# Mutations in a minibinder against ferrous iron transport protein A

The target was ferrous iron transport protein A from Sphingosinicellaceae, or possibly one domain of it: MRTLNDLRRGERAVIARIAGVGGDEITVRRLHEMGFDDGVEVEMLHRGPVGGDPLALRVGSMVVGLRKALAGMIEIEAAAAFAEAAE

The starting design was a 94-residue minibinder: SEEEREAERRALRLLDRFLARILGGARPSGPPEEGVRMVTINRAVARELVLRALRRGPEPTEEDVADAFMEYLKEKFDEDPSADIVPIGRALSQ

Backbone model:
């Protein structure tokens, strides 16, 4: 199983599941407000130099900063299921 | 000095390039939306980021300025330990 924390710079993926993330209704609500939802495409843009935290992600038309720990709770679909033109 | 001013100008150009890449997007699926700004890098913040990059020497790379920005972002998270996600922005408004 892969999560957002497994993305490499420039890699794209699709969010598989956000229900129950963090065990906290507030966290899931914030994710929805930023455009995170099942089936939404994301792209990893950059990571912080210390411990790879935080992440800068593109989600739809938004760019967000995301704590590494939260990124590790958000499951994504494998890149093979989401083909990209840059082979 | 003139050397210091030139180093600052180079670092600022690198920072502008990095921010344009992140906020402007390079995704083939569509352009970023115009007119939404969630995080603003004003002149004072931009200068601070340049100075952080220059602590490594007068010839910073784009990665040095990117690292400075990401460290700044981490500081925003540290200001509010309960925050797990913050908006950075979309296309810059102009």
């Amino acid at each position: 199983m892969r999560t957002l924390n497994d993305l490499r710079r420039g890699e794209r993926a699709v969010i598989a599941r956000i229900a129950g993330v963090g065990g906290d209704e507030i966290t899931v609500r914030r994710l929805h407000e930023m455009g995170f939802d099942d089936g939404v495409e994301v792209e990893m843009l950059h990571r912080g130099p210390v411990g790879g935290d935080p992440l800068a992600l593109r989600v739809g038309s938004m760019v967000v900063g995301l704590r590494k720990a939260l990124a590790g709770m958000i499951e994504i679909e494998a890149a093979a299921a989401f083909a990209e033109a840059a082979e | 000095s003139e050397e210091e001013r030139e180093a600052e100008r180079r670092a600022l150009r690198l920072l502008d390039r990095f921010l344009a890449r992140i906020l402007g997007g390079a995704r083939p699926s569509g352009p970023p939306e115009e007119g939404v700004r969630m995080v603003t890098i004003n002149r004072a913040v931009a200068r601070e980021l340049v100075l952080r990059a220059l602590r490594r020497g007068p010839e910073p790379t784009e990665e040095d300025v990117a690292d400075a920005f990401m460290e700044y972002l981490k500081e925003k998270f540290d200001e509010d330990p309960s925050a797990d996600i913050v908006p950075i922005g979309r296309a810059l408004s102009q």

The binder's third helix lay across target His46 to Pro49, Pro54 and Ala56, with its first helix alongside. The loop after the third helix hydrogen-bonded to target Arg67. The binder's second strand paired with the backbone of target Val63 and Gly65, setting Ile85 against a hydrophobic patch around target Met34.

All structures and binding outcomes here were computed, and none was measured. Residues belong to the binder unless identified as the target's.

## Met38 to Ile and Phe77 to Tyr

This mutant was predicted to bind worse than the starting design. Phe77, in the third helix, had rested on target Pro54 and Gly65 to Arg67. Tyrosine added hydrogen bonds to the target backbone, but Asp80, Pro81 and Ala83 lost theirs to target Arg67, so accommodating the hydroxyl may have disturbed the loop. Position 38 made no lasting contact.

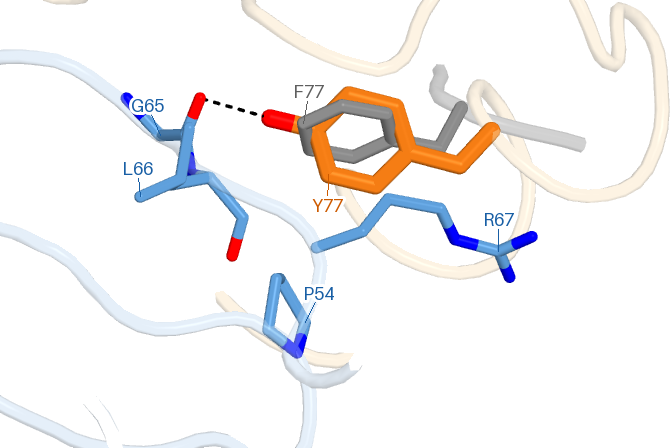
Phe77 to Tyr, with the old side chain gray, the new one orange, and target Pro54 and Gly65 to Arg67 blue. Only one of the repeated predictions is pictured each time, with dashes for its possible hydrogen bonds; the description keeps to bonds found in a majority of the models.

## Ile22 to Arg and Phe77 to Met

The pair scored level with the starting design, which was retained. In the first helix, Arg22 gave up a backbone hydrogen bond to target Arg58 and brought positive charge near target Arg9. Flexible, nonpolar Met77 preserved most of the ring's packing. Three loop bonds to target Arg67 disappeared, perhaps offset by a salt bridge to it from Asp78.

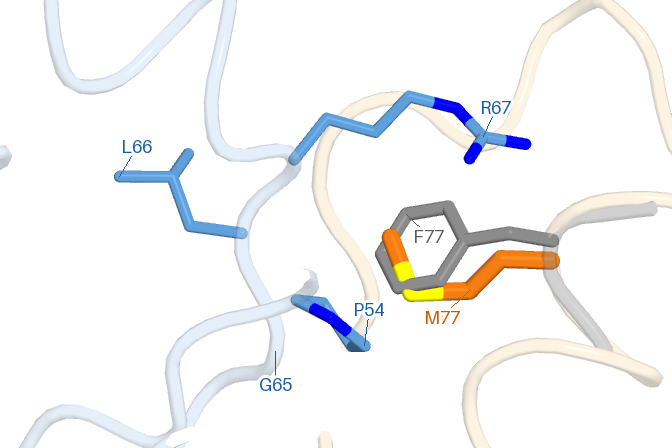
Phe77 to Met beside target Pro54 and Gly65 to Arg67.

## Arg21 to Lys, Ile22 to Thr, Pro28 to Gly and Ala83 to Gln

Predicted binding was essentially unchanged, and none of these was kept. Thr22 lost the bond to target Arg58, while positions 21 and 28 had little contact to lose. Gln83 still bonded to target Arg67 through its backbone, an interaction that needs no particular side chain.

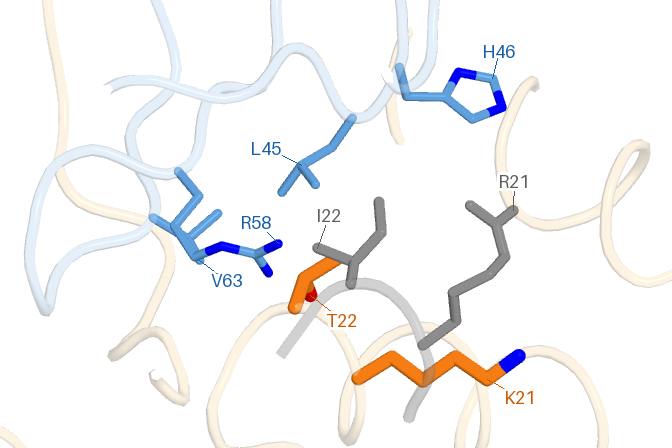
Ile22 to Thr and Arg21 to Lys near target Leu45, His46, Arg58 and Val63.

## Met70 to Gln and Val86 to Leu

This mutant scored above the starting design and became the best design so far. In the third helix, Gln70 covered less surface than methionine but still lay along target His46 to Gly48, and its amide hydrogen-bonded to that glycine's backbone. Leu86 maintained strand pairing with target Gly65. Arg27 gained a backbone bond to target Ser61, while Gly89 and Arg90 lost contacts. Satisfying a polar backbone group plausibly helped, though neither mutation was tested alone.

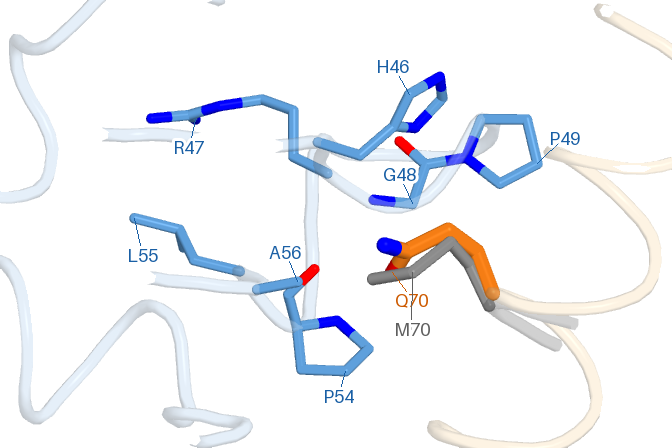
Met70 to Gln beside target His46 to Pro49 and Pro54 to Ala56.

## Ala7 to Leu and Leu86 to Val

These mutations were expected to hurt greatly and were dropped. Position 7 made no lasting contact, and Val86 kept the backbone bond to target Gly65. Ile22 and Arg27 lost their bonds to target Arg58 and Ser61, but contacts at the mutated positions did not explain the decline.

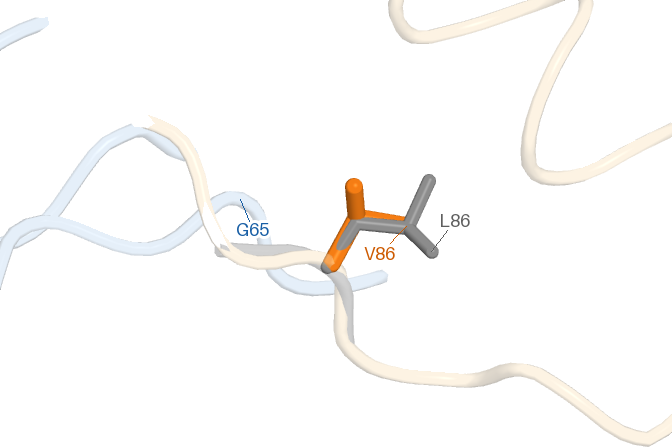
Leu86 to Val next to target Gly65.

## Phe77 to Trp and Ala83 to Val

The mutant scored far below the best design so far and could not be placed reliably on the target. Both original residues had bonded to target Arg67. The larger indole or branched valine may have crowded that region, but no dependable structure was available to check this.

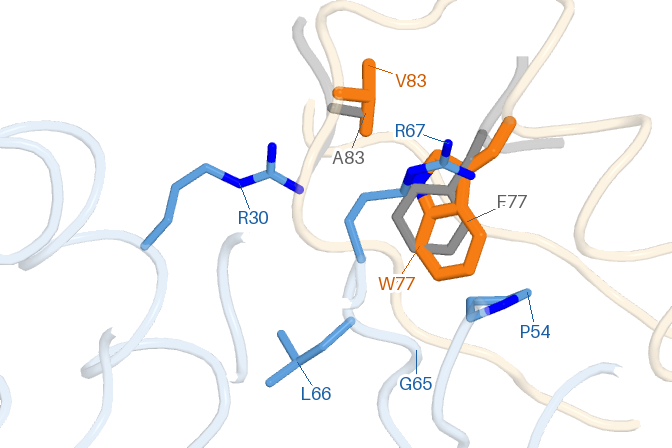
Phe77 to Trp and Ala83 to Val with target Arg30, Pro54 and Gly65 to Arg67.

## Gly30 to Pro, Leu51 to Ala, Ala66 to Lys and Gln70 to Trp

Much worse binding was predicted for this set. Trp70 reached target Pro49 and Pro54 but lacked the hydrogen bond to target Gly48. Long, charged Lys66 lost alanine's contact with target His46, as did Phe18, and the binder shifted. Positions 30 and 51 lay off the interface, although they could have affected the fold.

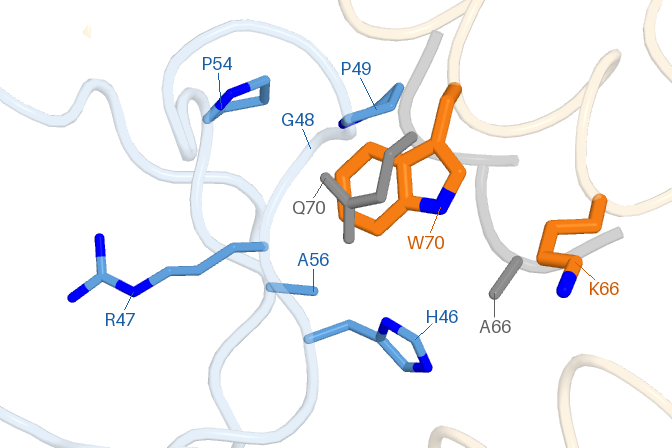
Gln70 to Trp and Ala66 to Lys near target His46 to Pro49.

## Gly25 to Gln and Gln70 to Ile

This pair scored far below the best design so far. Ile70 touched target His46, Arg47 and Pro54, but its hydrocarbon side chain could not hydrogen-bond to target Gly48. Since loop position 25 made no lasting contact, the missing amide was the likelier cause.

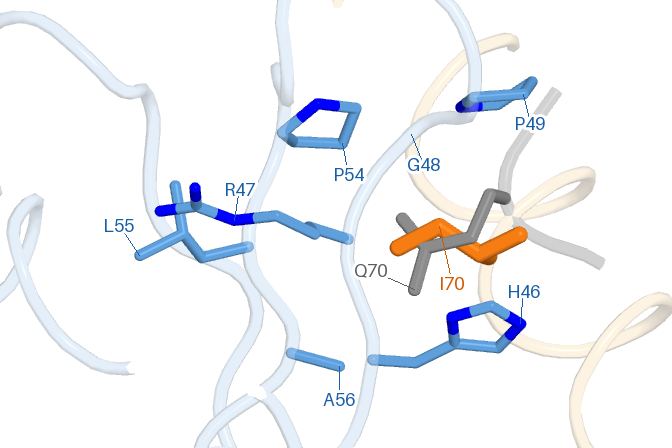
Gln70 to Ile beside target His46 to Pro49 and Pro54 to Ala56.

## Phe18 to Leu and Arg27 to His

The mutant was predicted to bind much worse. Leu18, in the first helix, lost the aromatic ring's contact with target His46, and His27, in the following loop, no longer held target Ser61. Glu63 also lost its salt bridge to target Arg9. Either mutation could have been responsible.

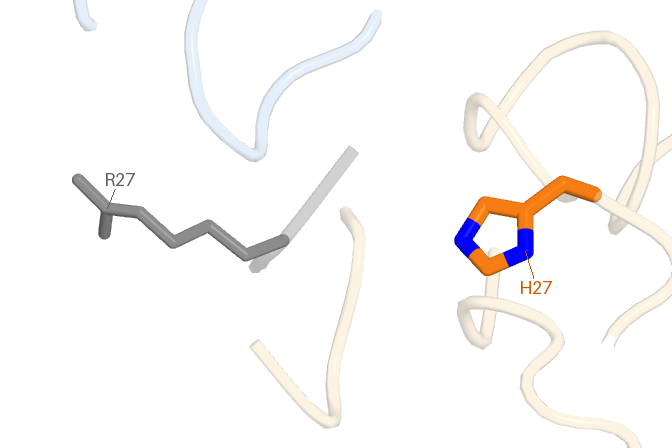
Arg27 to His, with the old binder overlaid on the new pose and no target residue near enough to draw.

## Ile22 to Val and Gln70 to Trp

Together these were expected to hurt badly. The shorter Val22 only grazed target Leu45 and Arg58. Trp70 packed broadly and hydrogen-bonded to target His46 instead of target Gly48, suggesting that the bond's partner mattered. The Glu63 salt bridge was again absent.

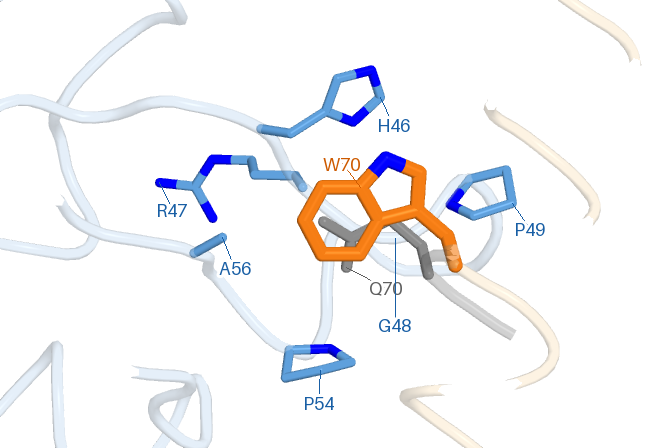
Gln70 to Trp with target His46 to Pro49, Pro54 and Ala56.

## Ile85 to Val and Pro87 to Gly

These strand mutations scored about even with the best design so far and were not adopted. Val85 retained target Met34, Phe36 and Val64 but no longer reached target Arg30 or Leu66. Gly87 lost proline's contact with target Met34, while Val36 gained one, possibly compensating.

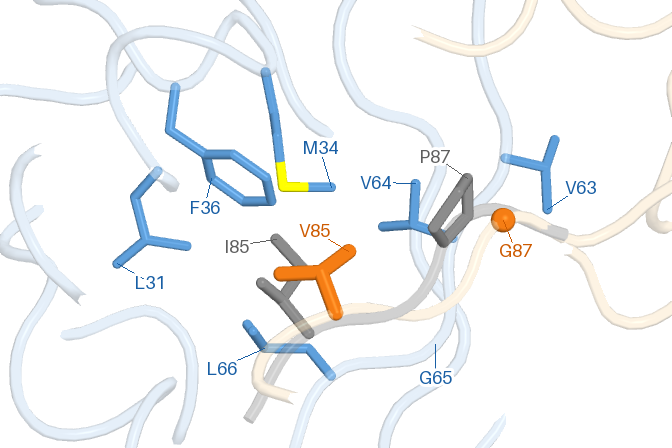
Ile85 to Val and Pro87 to Gly near target Leu31, Met34, Phe36 and Val63 to Leu66.

## Gln70 to Trp and Ser82 to Ala

Predicted binding was far worse. Trp70 again traded the bond to target Gly48 for wider packing, and its helix neighbors Glu63 and Ala66 lost contacts. In the loop, Ala82 gained a backbone bond to target Arg30. Tryptophan had now fared poorly with three different sets of partners, making it the main suspect.

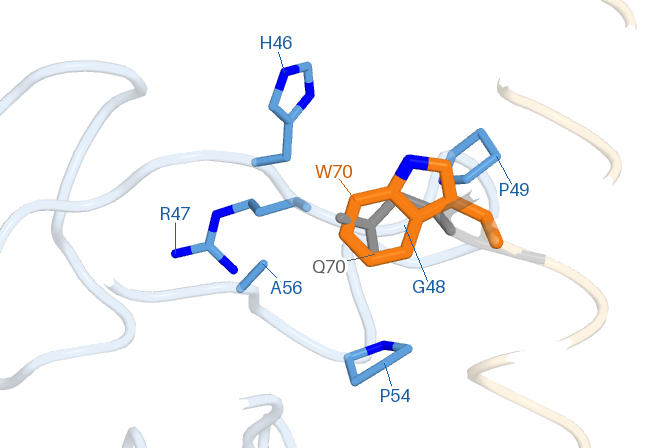
Gln70 to Trp against target His46 to Pro49, Pro54 and Ala56.

## Ile22 to Val, Gly30 to Glu, Phe77 to Met and Leu86 to Val

This combination was expected to make little difference and was not kept. Val22 and Val86 preserved their backbone bonds, Met77 reproduced phenylalanine's contacts, and Glu30 stayed off the interface. Asp78 gained a salt bridge to target Arg67. Valine at 22 or 86 was therefore tolerable in some settings.

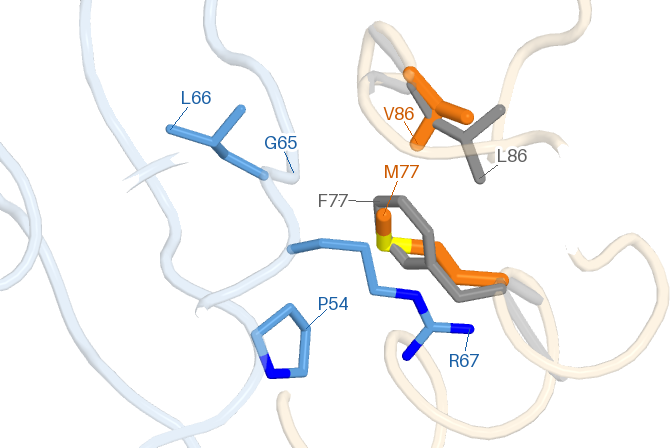
Phe77 to Met and Leu86 to Val beside target Pro54 and Gly65 to Arg67.

## Ala66 to Thr and Asp84 to Gln

The mutant scored far below the best design so far. Neutral Gln84 kept the loop's backbone bond to target Arg67 but lost the salt bridge, and branched Thr66 only brushed target His46. The binder shifted, which could reflect the lost charge, the added bulk or both.

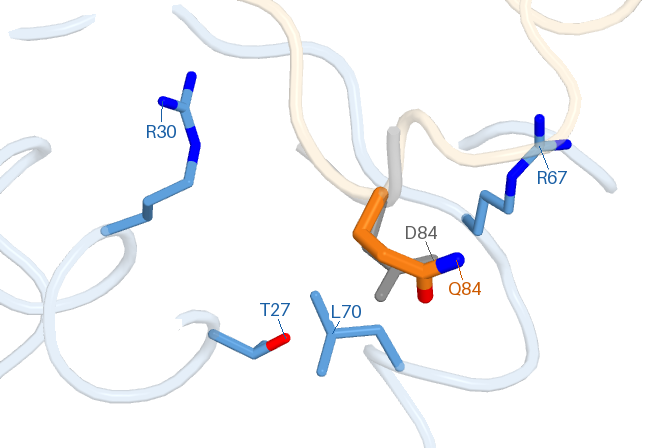
Asp84 to Gln among target Thr27, Arg30, Arg67 and Leu70.

## Gln70 to Pro and Pro87 to Val

This pair was predicted to bind worse. Pro70 lost both the contact with target His46 and the bond to target Gly48, and proline may also have strained the helix. Val87 made only glancing contact with target Met34.

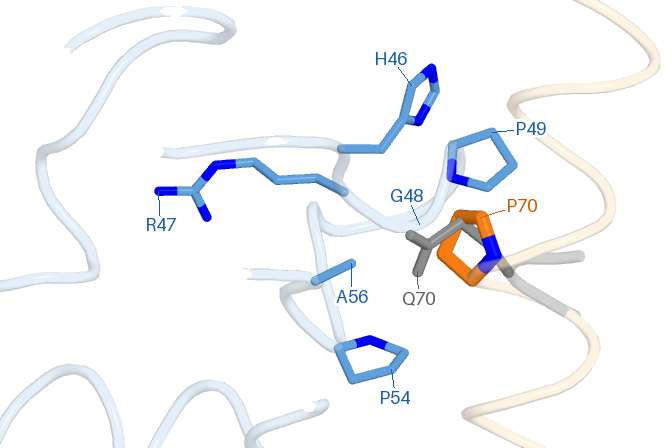
Gln70 to Pro near target His46 to Pro49, Pro54 and Ala56.

## Ala7 to Gly, Ser29 to Ala, Glu34 to Pro and Pro87 to Asn

These mutations were expected to help, and all were carried forward. Unlike glutamate, Pro34 formed a backbone hydrogen bond to target Arg30, which also gained a salt bridge from Asp84. Asn87 stayed against target Met34, joined by Val36. Ala29 touched the target only lightly, and Gly7 made no lasting contact. Proline may have steadied its loop, although Glu33 came near the like-charged target Glu33, and no single mutation could be credited.

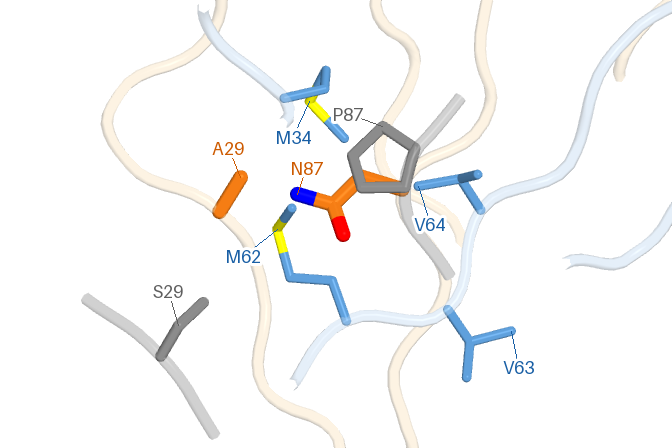
Pro87 to Asn and Ser29 to Ala near target Met34 and Met62 to Val64.

## The final design and what the target wants

That last mutant was the best overall, with a confidently modelled interface and far better predicted binding than the start. It combined Ala7 to Gly, Ser29 to Ala, Glu34 to Pro, Met70 to Gln, Val86 to Leu and Pro87 to Asn: SEEEREGERRALRLLDRFLARILGGARPAGPPEPGVRMVTINRAVARELVLRALRRGPEPTEEDVADAFQEYLKEKFDEDPSADILNIGRALSQ

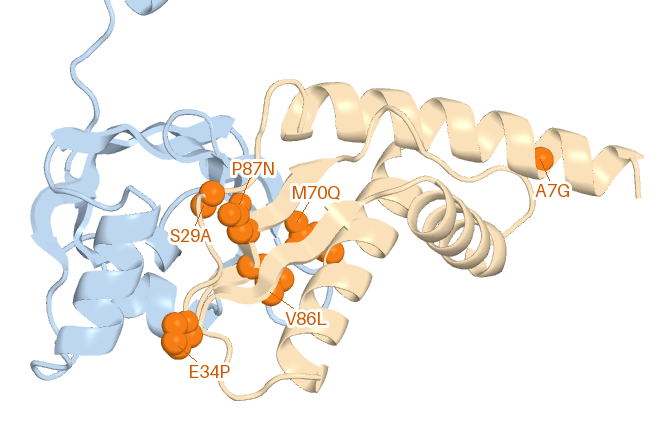
The final complex, with the target pale blue, the binder pale orange and side chains that differ from the start as orange spheres.

In the third helix, the predictions favored glutamine at 70, bonding to the backbone of target Gly48, and phenylalanine or methionine at 77, between target Pro54 and Arg67. The best designs also kept aromatic Phe18 and small Ala66 against target His46, with acidic Glu63 near target Arg9 and Asp84 near target Arg67 or Arg30.

Along the strand, they favored backbone pairing from positions 86 and 88 to target Gly65 and Val63, with a branched hydrophobic residue at 85 against target Met34. Position 87 was more permissive. Loop backbones supplied further bonds to target Arg30 and Arg67.

The predictions argued against tryptophan, isoleucine or proline at 70, larger aromatics at 77, bulk at 66, and removing the ring at 18 or the charge at 84. Because every mutant carried several mutations, these preferences remain inferences, best supported at position 70, where broader packing never made up for losing glutamine.